Mutating a nanobody against an HTH marR-type domain-containing protein

The target is an HTH marR-type domain-containing protein: MSASESTLPESDESTASWDDVRDLPPSAKLVAKVLEYNETLTQSQLADETLLPPRTVRYALNRLEEEGAVDSRFSFSDARKRLYTLAIEE

The starting nanobody, numbered sequentially along its chain, is: EVQLQESGGGLVQAGGSLRLSCAASGSVSRIYDAGWYRQAPGKQREVVAVINLRGRADYVDSVKGRFTISRDNAKNTVYLQMNSLKPEDTAVYYCNVDVNAYYDGWEWGKGTLVTVSS

This is the structural model for those sequences.
Amino acid sequence: MSASESTLPESDESTASWDDVRDLPPSAKLVAKVLEYNETLTQSQLADETLLPPRTVRYALNRLEEEGAVDSRFSFSDARKRLYTLAIEE
Amino acid sequence: EVQLQESGGGLVQAGGSLRLSCAASGSVSRIYDAGWYRQAPGKQREVVAVINLRGRADYVDSVKGRFTISRDNAKNTVYLQMNSLKPEDTAVYYCNVDVNAYYDGWEWGKGTLVTVSS
Repeated sequence: MSASESTLPESDESTASWDDVRDLPPSAKLVAKVLEYNETLTQSQLADETLLPPRTVRYALNRLEEEGAVDSRFSFSDARKRLYTLAIEE
Repeated sequence: EVQLQESGGGLVQAGGSLRLSCAASGSVSRIYDAGWYRQAPGKQREVVAVINLRGRADYVDSVKGRFTISRDNAKNTVYLQMNSLKPEDTAVYYCNVDVNAYYDGWEWGKGTLVTVSS
């Protein structure tokens, strides 16, 4: 095992599970479940789908990203916005 | 308060290479998502490359295969390695980083000039 001092994973091959989400706030669990059903959404679409305030969605996404439970990328064609996808594997 | 220090710009001949660095300091616990943007004279600022917290990168088509964005989370630093530079890459390059988990904490660097001569 590496004796890394990083507080974040280095590799995107790290596999998150629903157990990694279990102890997160209810808002993060809701965002993760909405992504499970909708595949890929923007932050504003997540706010619409979850009925959460935009800043709550952003906080939830950052918590999920810290756990490796969501992946974000940039769409150069689709409204030029960040897109979020569930990164949980069974 | 967050401060971004960009470096690595300059004058280079076509075909050459430069490495840009963007270091975040001050009230920064970590960088979440980040990117490099550029603005040529008389043009709108455009996205060049983005990287997420876990290291996934996305690039505009014109730089794919030539530019590589990367990050060092321990140093709160984002890099752009620019190879096979062309005169059309001439622009002011800006880093843009998300540093705050409470709300939209996007910060812009002051920019670093890259000039590619033929």

All structures and effects described here come from computation, and none has been measured in the lab.

The first variant combines Leu53 to Met and Asp58 to Gly in the nanobody's CDR2. Leu53 lies against target Glu65 and Glu66, while Asp58 hydrogen bonds to the backbone of target Phe74 and touches Phe76. The pair is predicted to bind better, and both mutations are carried forward. Met53 also reaches target Asn62, while Gly58 only grazes Phe76. Binder Val50, Ala101 and Asp104 pick up target Phe76, Tyr59 and Arg58 respectively, and binder Val47 leaves Phe74. Flexible methionine may fit the helix better, but neither mutation can be credited alone.

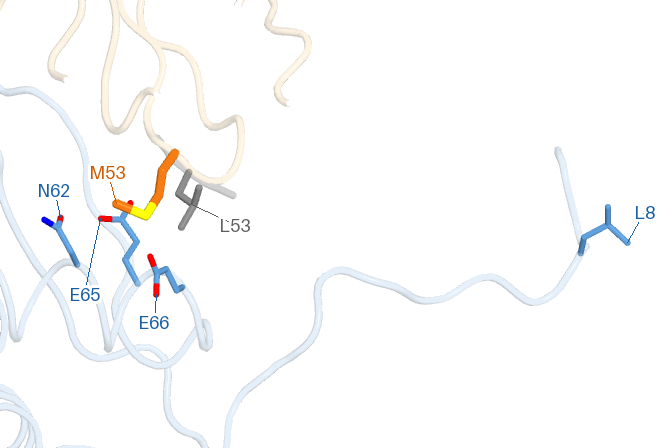
Leu53 to Met, with the old side chain gray, the new one orange, and target Leu8, Asn62, Glu65 and Glu66 blue. The close-ups each come from a single predicted structure, whose polar contacts are dashed; the description keeps to bonds found in a majority of the models.

Trp106 to Phe changes a CDR3 residue that rests on target Arg82. The modelled interaction gets weaker than in the best design so far. Phenylalanine hardly reaches the arginine, probably because its ring is smaller.

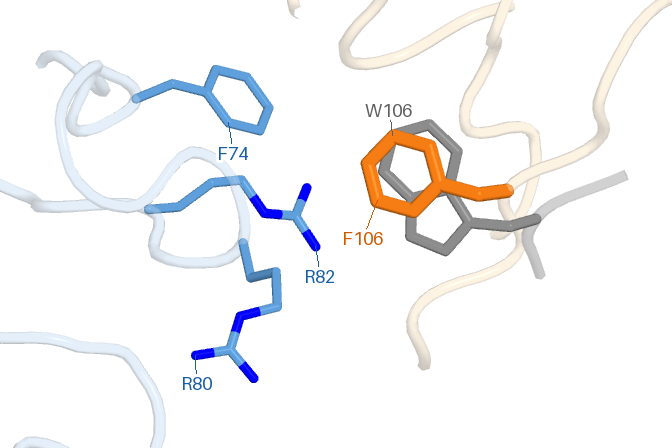
Trp106 to Phe beside target Phe74, Arg80 and Arg82.

Arg56 to Ser replaces a CDR2 side chain that forms a salt bridge with target Asp71 and lies against Arg73 despite their shared charge. The result is a predicted loss. Serine makes no lasting contact, suggesting that the salt bridge and packing outweigh the repulsion.

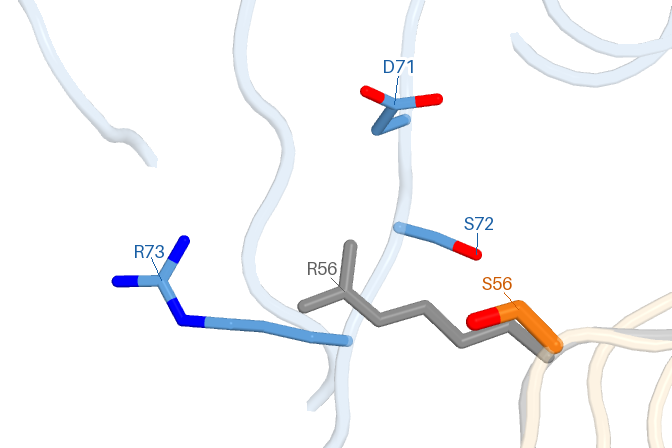
Arg56 to Ser near target Asp71, Ser72 and Arg73.

Met53 to Arg and Arg54 to Ser come together. Met53 covers target Asn62, Glu65 and Glu66, and Arg54 touches Glu65 and Gly68 at the end of that helix. This variant is predicted to bind far worse. It cannot be placed reliably on the target, so there are no contacts to explain the loss.

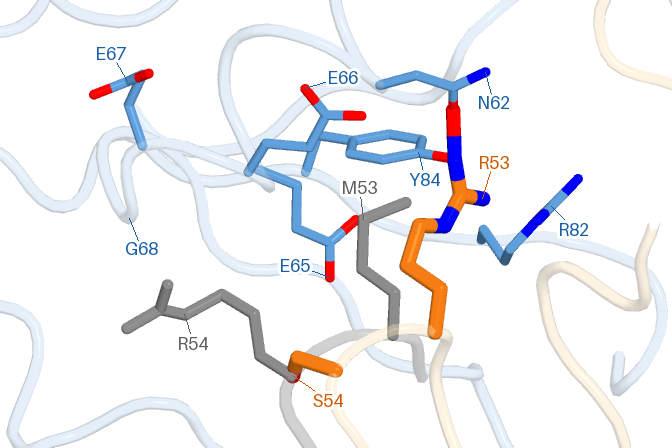
Met53 to Arg and Arg54 to Ser, with target Asn62, Glu65, Glu66 and Gly68.

Tyr103 to Gln alters a CDR3 residue whose backbone hydrogen bonds to target Arg58. Predicted binding is about the same, and tyrosine stays. Glutamine keeps that bond, which makes sense for a contact made by the main chain.

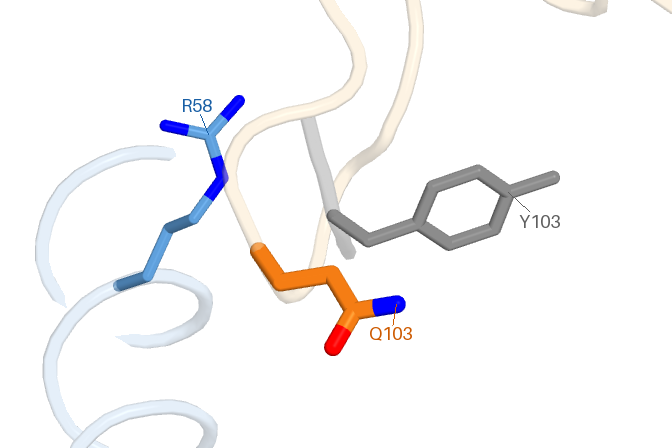
Tyr103 to Gln next to target Arg58.

Tyr103 to His starts from the same backbone bond to target Arg58. Here the modelled interaction weakens. Histidine leans on Arg58 instead, and binder Asp98 and Asn100 lose their bonds to it too. Binder Tyr102 gains a backbone bond to Arg58 and Asp104 a salt bridge to target Arg55, apparently without compensating. A side chain can thus seem dispensable while some replacements still disturb the loop.

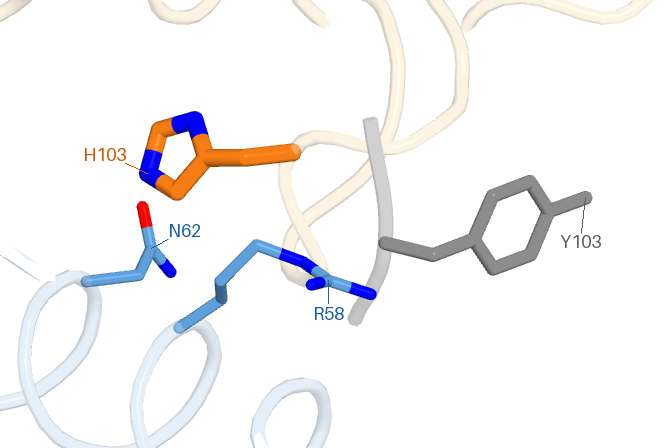
Tyr103 to His, overlaid near target Arg58 and Asn62.

Tyr102 to Gln exchanges a CDR3 ring that sits against target Arg55 and Tyr59. The variant is predicted to bind worse. Glutamine keeps only the Tyr59 contact, so the missing ring may leave it with too little surface against this helix.

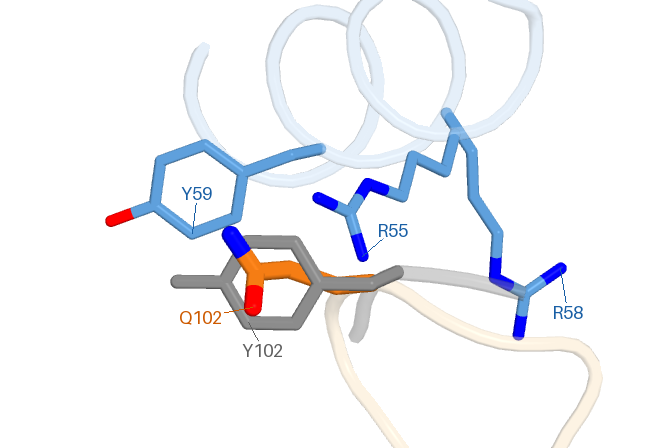
Tyr102 to Gln with target Arg55, Arg58 and Tyr59.

The next variant pairs Arg56 to Phe with Asn100 to Pro. Arg56 bridges to target Asp71 and touches Arg73, while the Asn100 backbone bonds to target Arg58. The predicted loss is large, and no dependable binding arrangement emerges. Phenylalanine cannot form the salt bridge and proline may distort CDR3, but their effects cannot be separated.

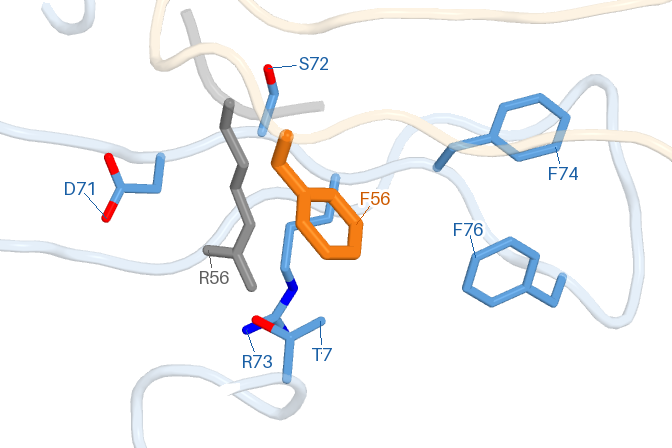
Arg56 to Phe among target Asp71, Ser72, Arg73 and Phe74.

Tyr102 to Phe takes just the hydroxyl off the ring touching target Arg55 and Tyr59. The modelled interaction is essentially unchanged, and the mutation is not kept. Phenylalanine holds Tyr59 but loses Arg55, and binder Ala101 slips off Tyr59. Since losing Arg55 is tolerated here, glutamine probably suffers from lacking an aromatic ring.

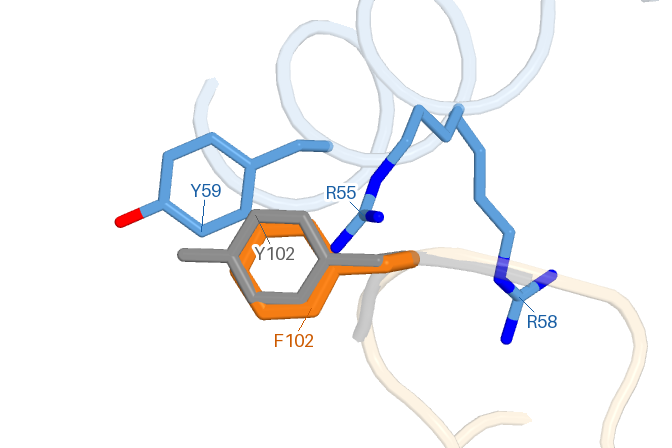
Tyr102 to Phe with target Arg55, Arg58 and Tyr59.

Arg54 to Lys is combined with Trp106 to Phe. Arg54 lies against target Glu65 and Gly68, and Trp106 against target Arg82. The modelled interaction gets much weaker. Lysine keeps only Glu65, and phenylalanine has no stable contact with the target. The drop exceeds that for Trp106 to Phe alone, which suggests that positive charge is not enough to replace arginine's reach and shape at 54.

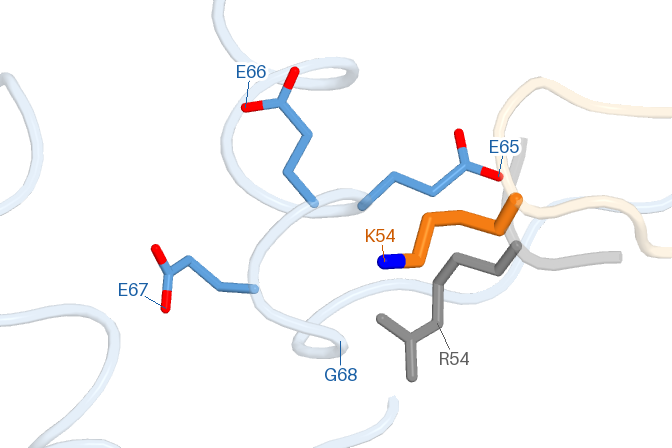
Arg54 to Lys beside target Glu65, Glu66, Glu67 and Gly68.

Val50 to Ala is tried with Tyr102 to Arg. Val50, in CDR2, contacts target Phe74 and Phe76, and Tyr102 contacts target Arg55 and Tyr59. Together they give a predicted loss. Alanine still touches both phenylalanines, while the new arginine retains only Tyr59. Losing the ring would fit the other results at 102, though the smaller alanine may contribute.

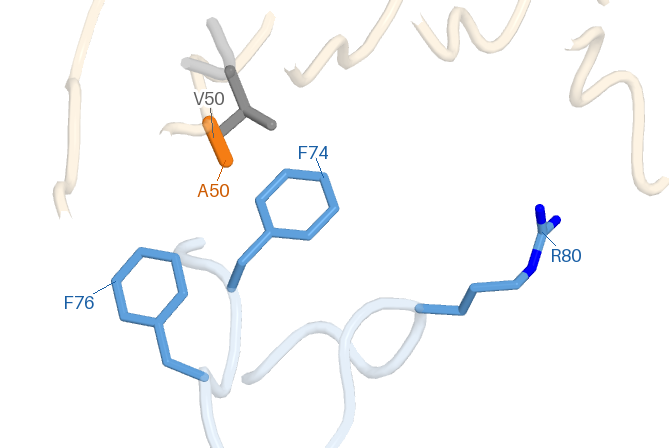
Val50 to Ala near target Phe74, Phe76 and Arg80.

Asp33 to Trp changes a CDR1 residue that touches target Phe74 and forms a salt bridge with Arg82, close to the negatively charged Glu65. The modelled interaction gets stronger, making this the best design so far. Tryptophan spreads over target Ser72, Arg73, Phe74 and Arg82 and hydrogen bonds to Ser72. Binder Arg30 and Val47 also settle against target Glu66 and Phe74 respectively. Broader packing and relief of charge repulsion likely outweigh the lost salt bridge.

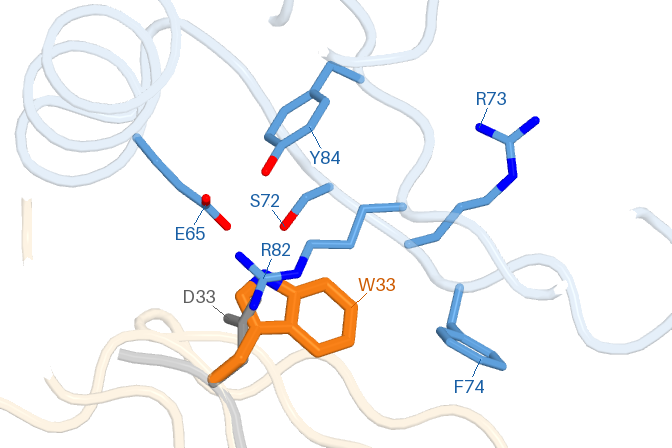
Asp33 to Trp among target Glu65, Ser72, Arg73, Phe74 and Arg82.

Met53 to Arg now appears alone, replacing the side chain that spans target Asn62, Glu65 and Glu66. This variant is predicted to bind far worse. Arginine forms a salt bridge with Glu66 but leaves the other two residues. Binder Arg30 also stops packing against Glu66, and binder Arg54 loses a hydrogen bond to its backbone. With two arginines already near that glutamate, a third probably competes with them while giving up methionine's fit.

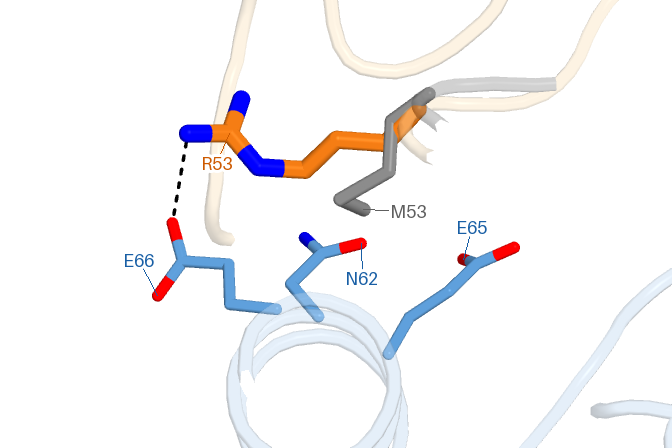
Met53 to Arg against target Asn62, Glu65 and Glu66.

Trp33 to Tyr swaps the ring that bonds to target Ser72 and covers Arg73, Phe74 and Arg82. The result is a predicted gain, and Tyr33 is carried forward. The nanobody shifts on the target, with tyrosine touching Arg58, Glu65, Phe74 and Arg82 and hydrogen bonding to Glu65 and Tyr84. Binder Val47 moves from Phe74 to target Ala79, and binder Asn52 picks up Phe74. Binder Arg30 loses its packing against Glu66, and binder Asp98 a salt bridge to Arg82. Tyrosine likely suits this spot because it keeps an aromatic face while its hydroxyl links the target's helix and strand.

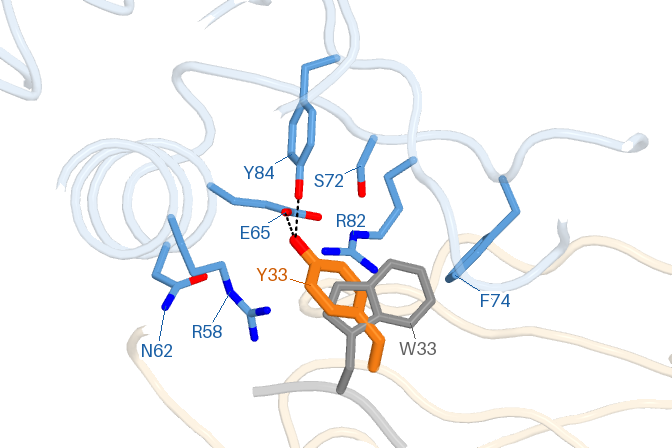
Trp33 to Tyr with target Arg58, Glu65, Ser72, Phe74, Arg82 and Tyr84.

Asp98 to Asn and Tyr102 to Arg both fall in CDR3, where Asp98 forms a salt bridge with target Arg58 and Tyr102 rests on target Tyr59. Predicted binding is far worse, and the complex is too uncertain to read contacts from. Removing an acid and adding a base plausibly clashes with this arginine-rich surface, though neither mutation is isolated.

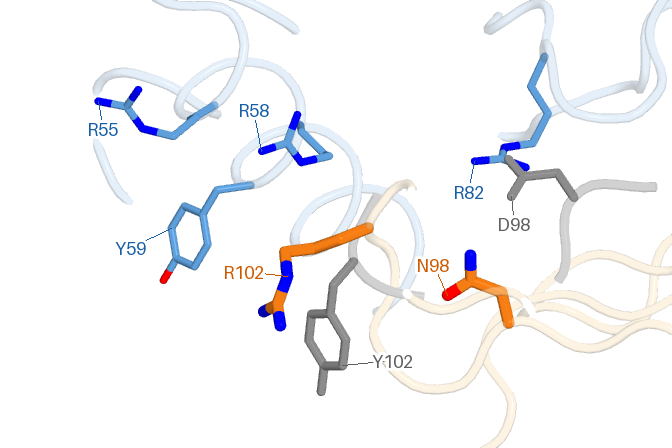
Asp98 to Asn and Tyr102 to Arg near target Arg55, Arg58, Tyr59 and Arg82.

Tyr33 to Glu replaces the ring that sits among target Arg58, Phe74 and Arg82 and bonds to Glu65 and Tyr84. A large predicted loss follows. Glutamate touches Phe74 and forms a salt bridge with Arg82, but both hydrogen bonds are gone. The nanobody shifts, taking its Val47 off target Ala79 and its Asn52 off Phe74. As with the original aspartate, a salt bridge seems a poor substitute for an aromatic ring here.

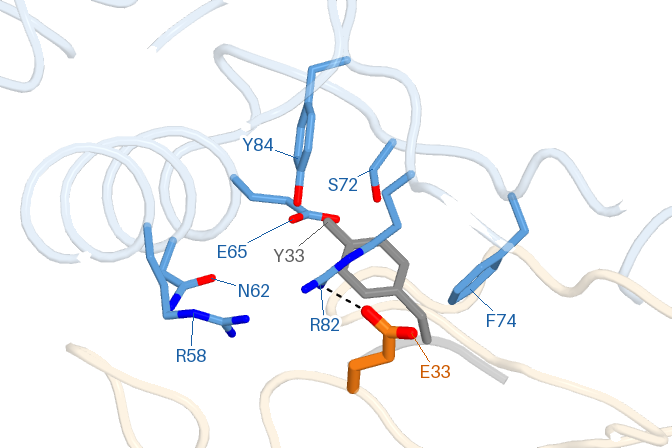
Tyr33 to Glu with target Arg58, Glu65, Phe74, Arg82 and Tyr84.

Tyr32 to Glu comes with Asp104 to Gly. Tyr32, in CDR1, touches target Asn62, and Asp104, in CDR3, forms salt bridges with target Arg58 and Arg82. The modelled interaction gets far weaker, with no trustworthy placement of the nanobody. Losing both salt bridges is a plausible cause, but the new acid at 32 could matter too.

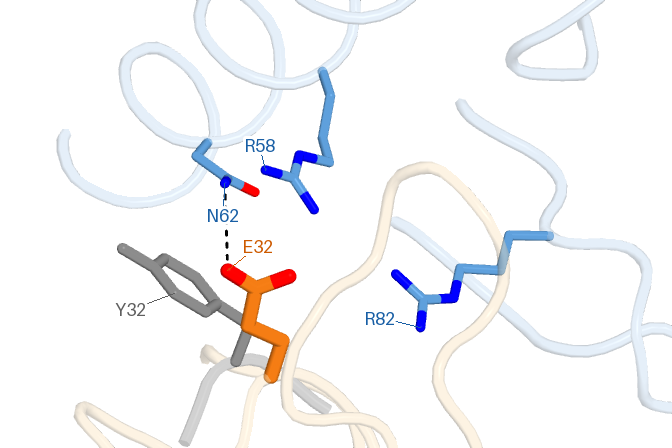
Tyr32 to Glu near target Arg58, Asn62 and Arg82.

Ile51 to Phe is paired with Asp104 to Leu. Ile51, in CDR2, only brushes target Phe74, while Asp104 bridges target Arg58 and Arg82. The pair is predicted to bind far worse, and its position on the target is unresolved. Both variants that remove Asp104 fare badly, which points to its charge, though each carries a second mutation that could be responsible.

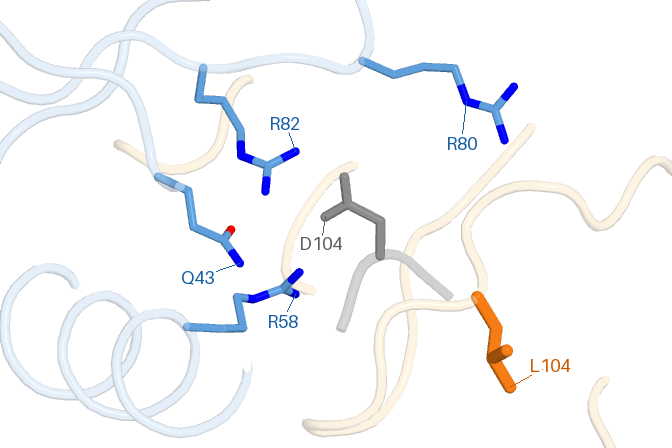
Asp104 to Leu, overlaid on the earlier complex beside target Gln43, Arg58, Arg80 and Arg82.

Arg54 to Ile changes the CDR2 residue that touches target Glu65 and Gly68 and hydrogen bonds to the Glu66 backbone. The modelled interaction weakens. Isoleucine just skims Glu65, probably because its short, nonpolar side chain can neither reach nor bond to the end of the helix.

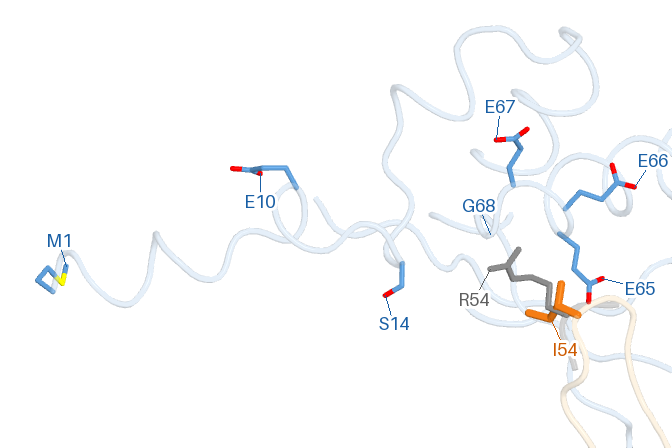
Arg54 to Ile beside target Glu65, Glu66, Glu67 and Gly68.

The best design overall carries Asp33 to Tyr, Leu53 to Met and Asp58 to Gly. It is predicted to bind far better than the starting nanobody, and its interface is modelled with confidence.

Its sequence is: EVQLQESGGGLVQAGGSLRLSCAASGSVSRIYYAGWYRQAPGKQREVVAVINMRGRAGYVDSVKGRFTISRDNAKNTVYLQMNSLKPEDTAVYYCNVDVNAYYDGWEWGKGTLVTVSS

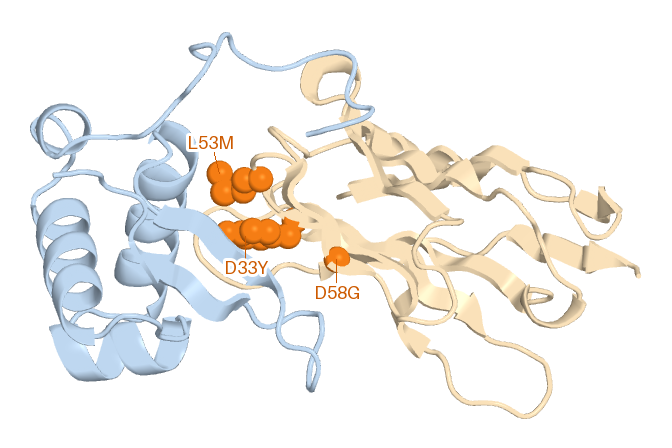
The final complex, with the target pale blue, the nanobody pale orange, and the side chains that differ from the start as orange spheres.

For this target, the predictions favor an aromatic residue at binder position 33, with tyrosine the best of those tried, packing against target Phe74 and Arg82 and bonding to Glu65 and Tyr84. In CDR2 they favor methionine at 53 against the target helix, introduced together with glycine at 58, and arginines at 54 and 56 to reach the helix end and target Asp71. In CDR3 they favor tyrosine or phenylalanine at 102 against target Tyr59, and tryptophan at 106 near target Arg80 and Arg82. Binder Asp98 and Asp104, along with the loop's backbone, hold target Arg58 and look worth keeping, though those acids are only changed in double mutants.

The predictions argue against an acid at 33, arginine at 53, histidine at 103, a nonaromatic residue at 102, and smaller side chains at 54, 56 or 106. They also caution against choosing by charge alone, since Glu33 and Arg53 each form a new salt bridge and still give a large predicted loss.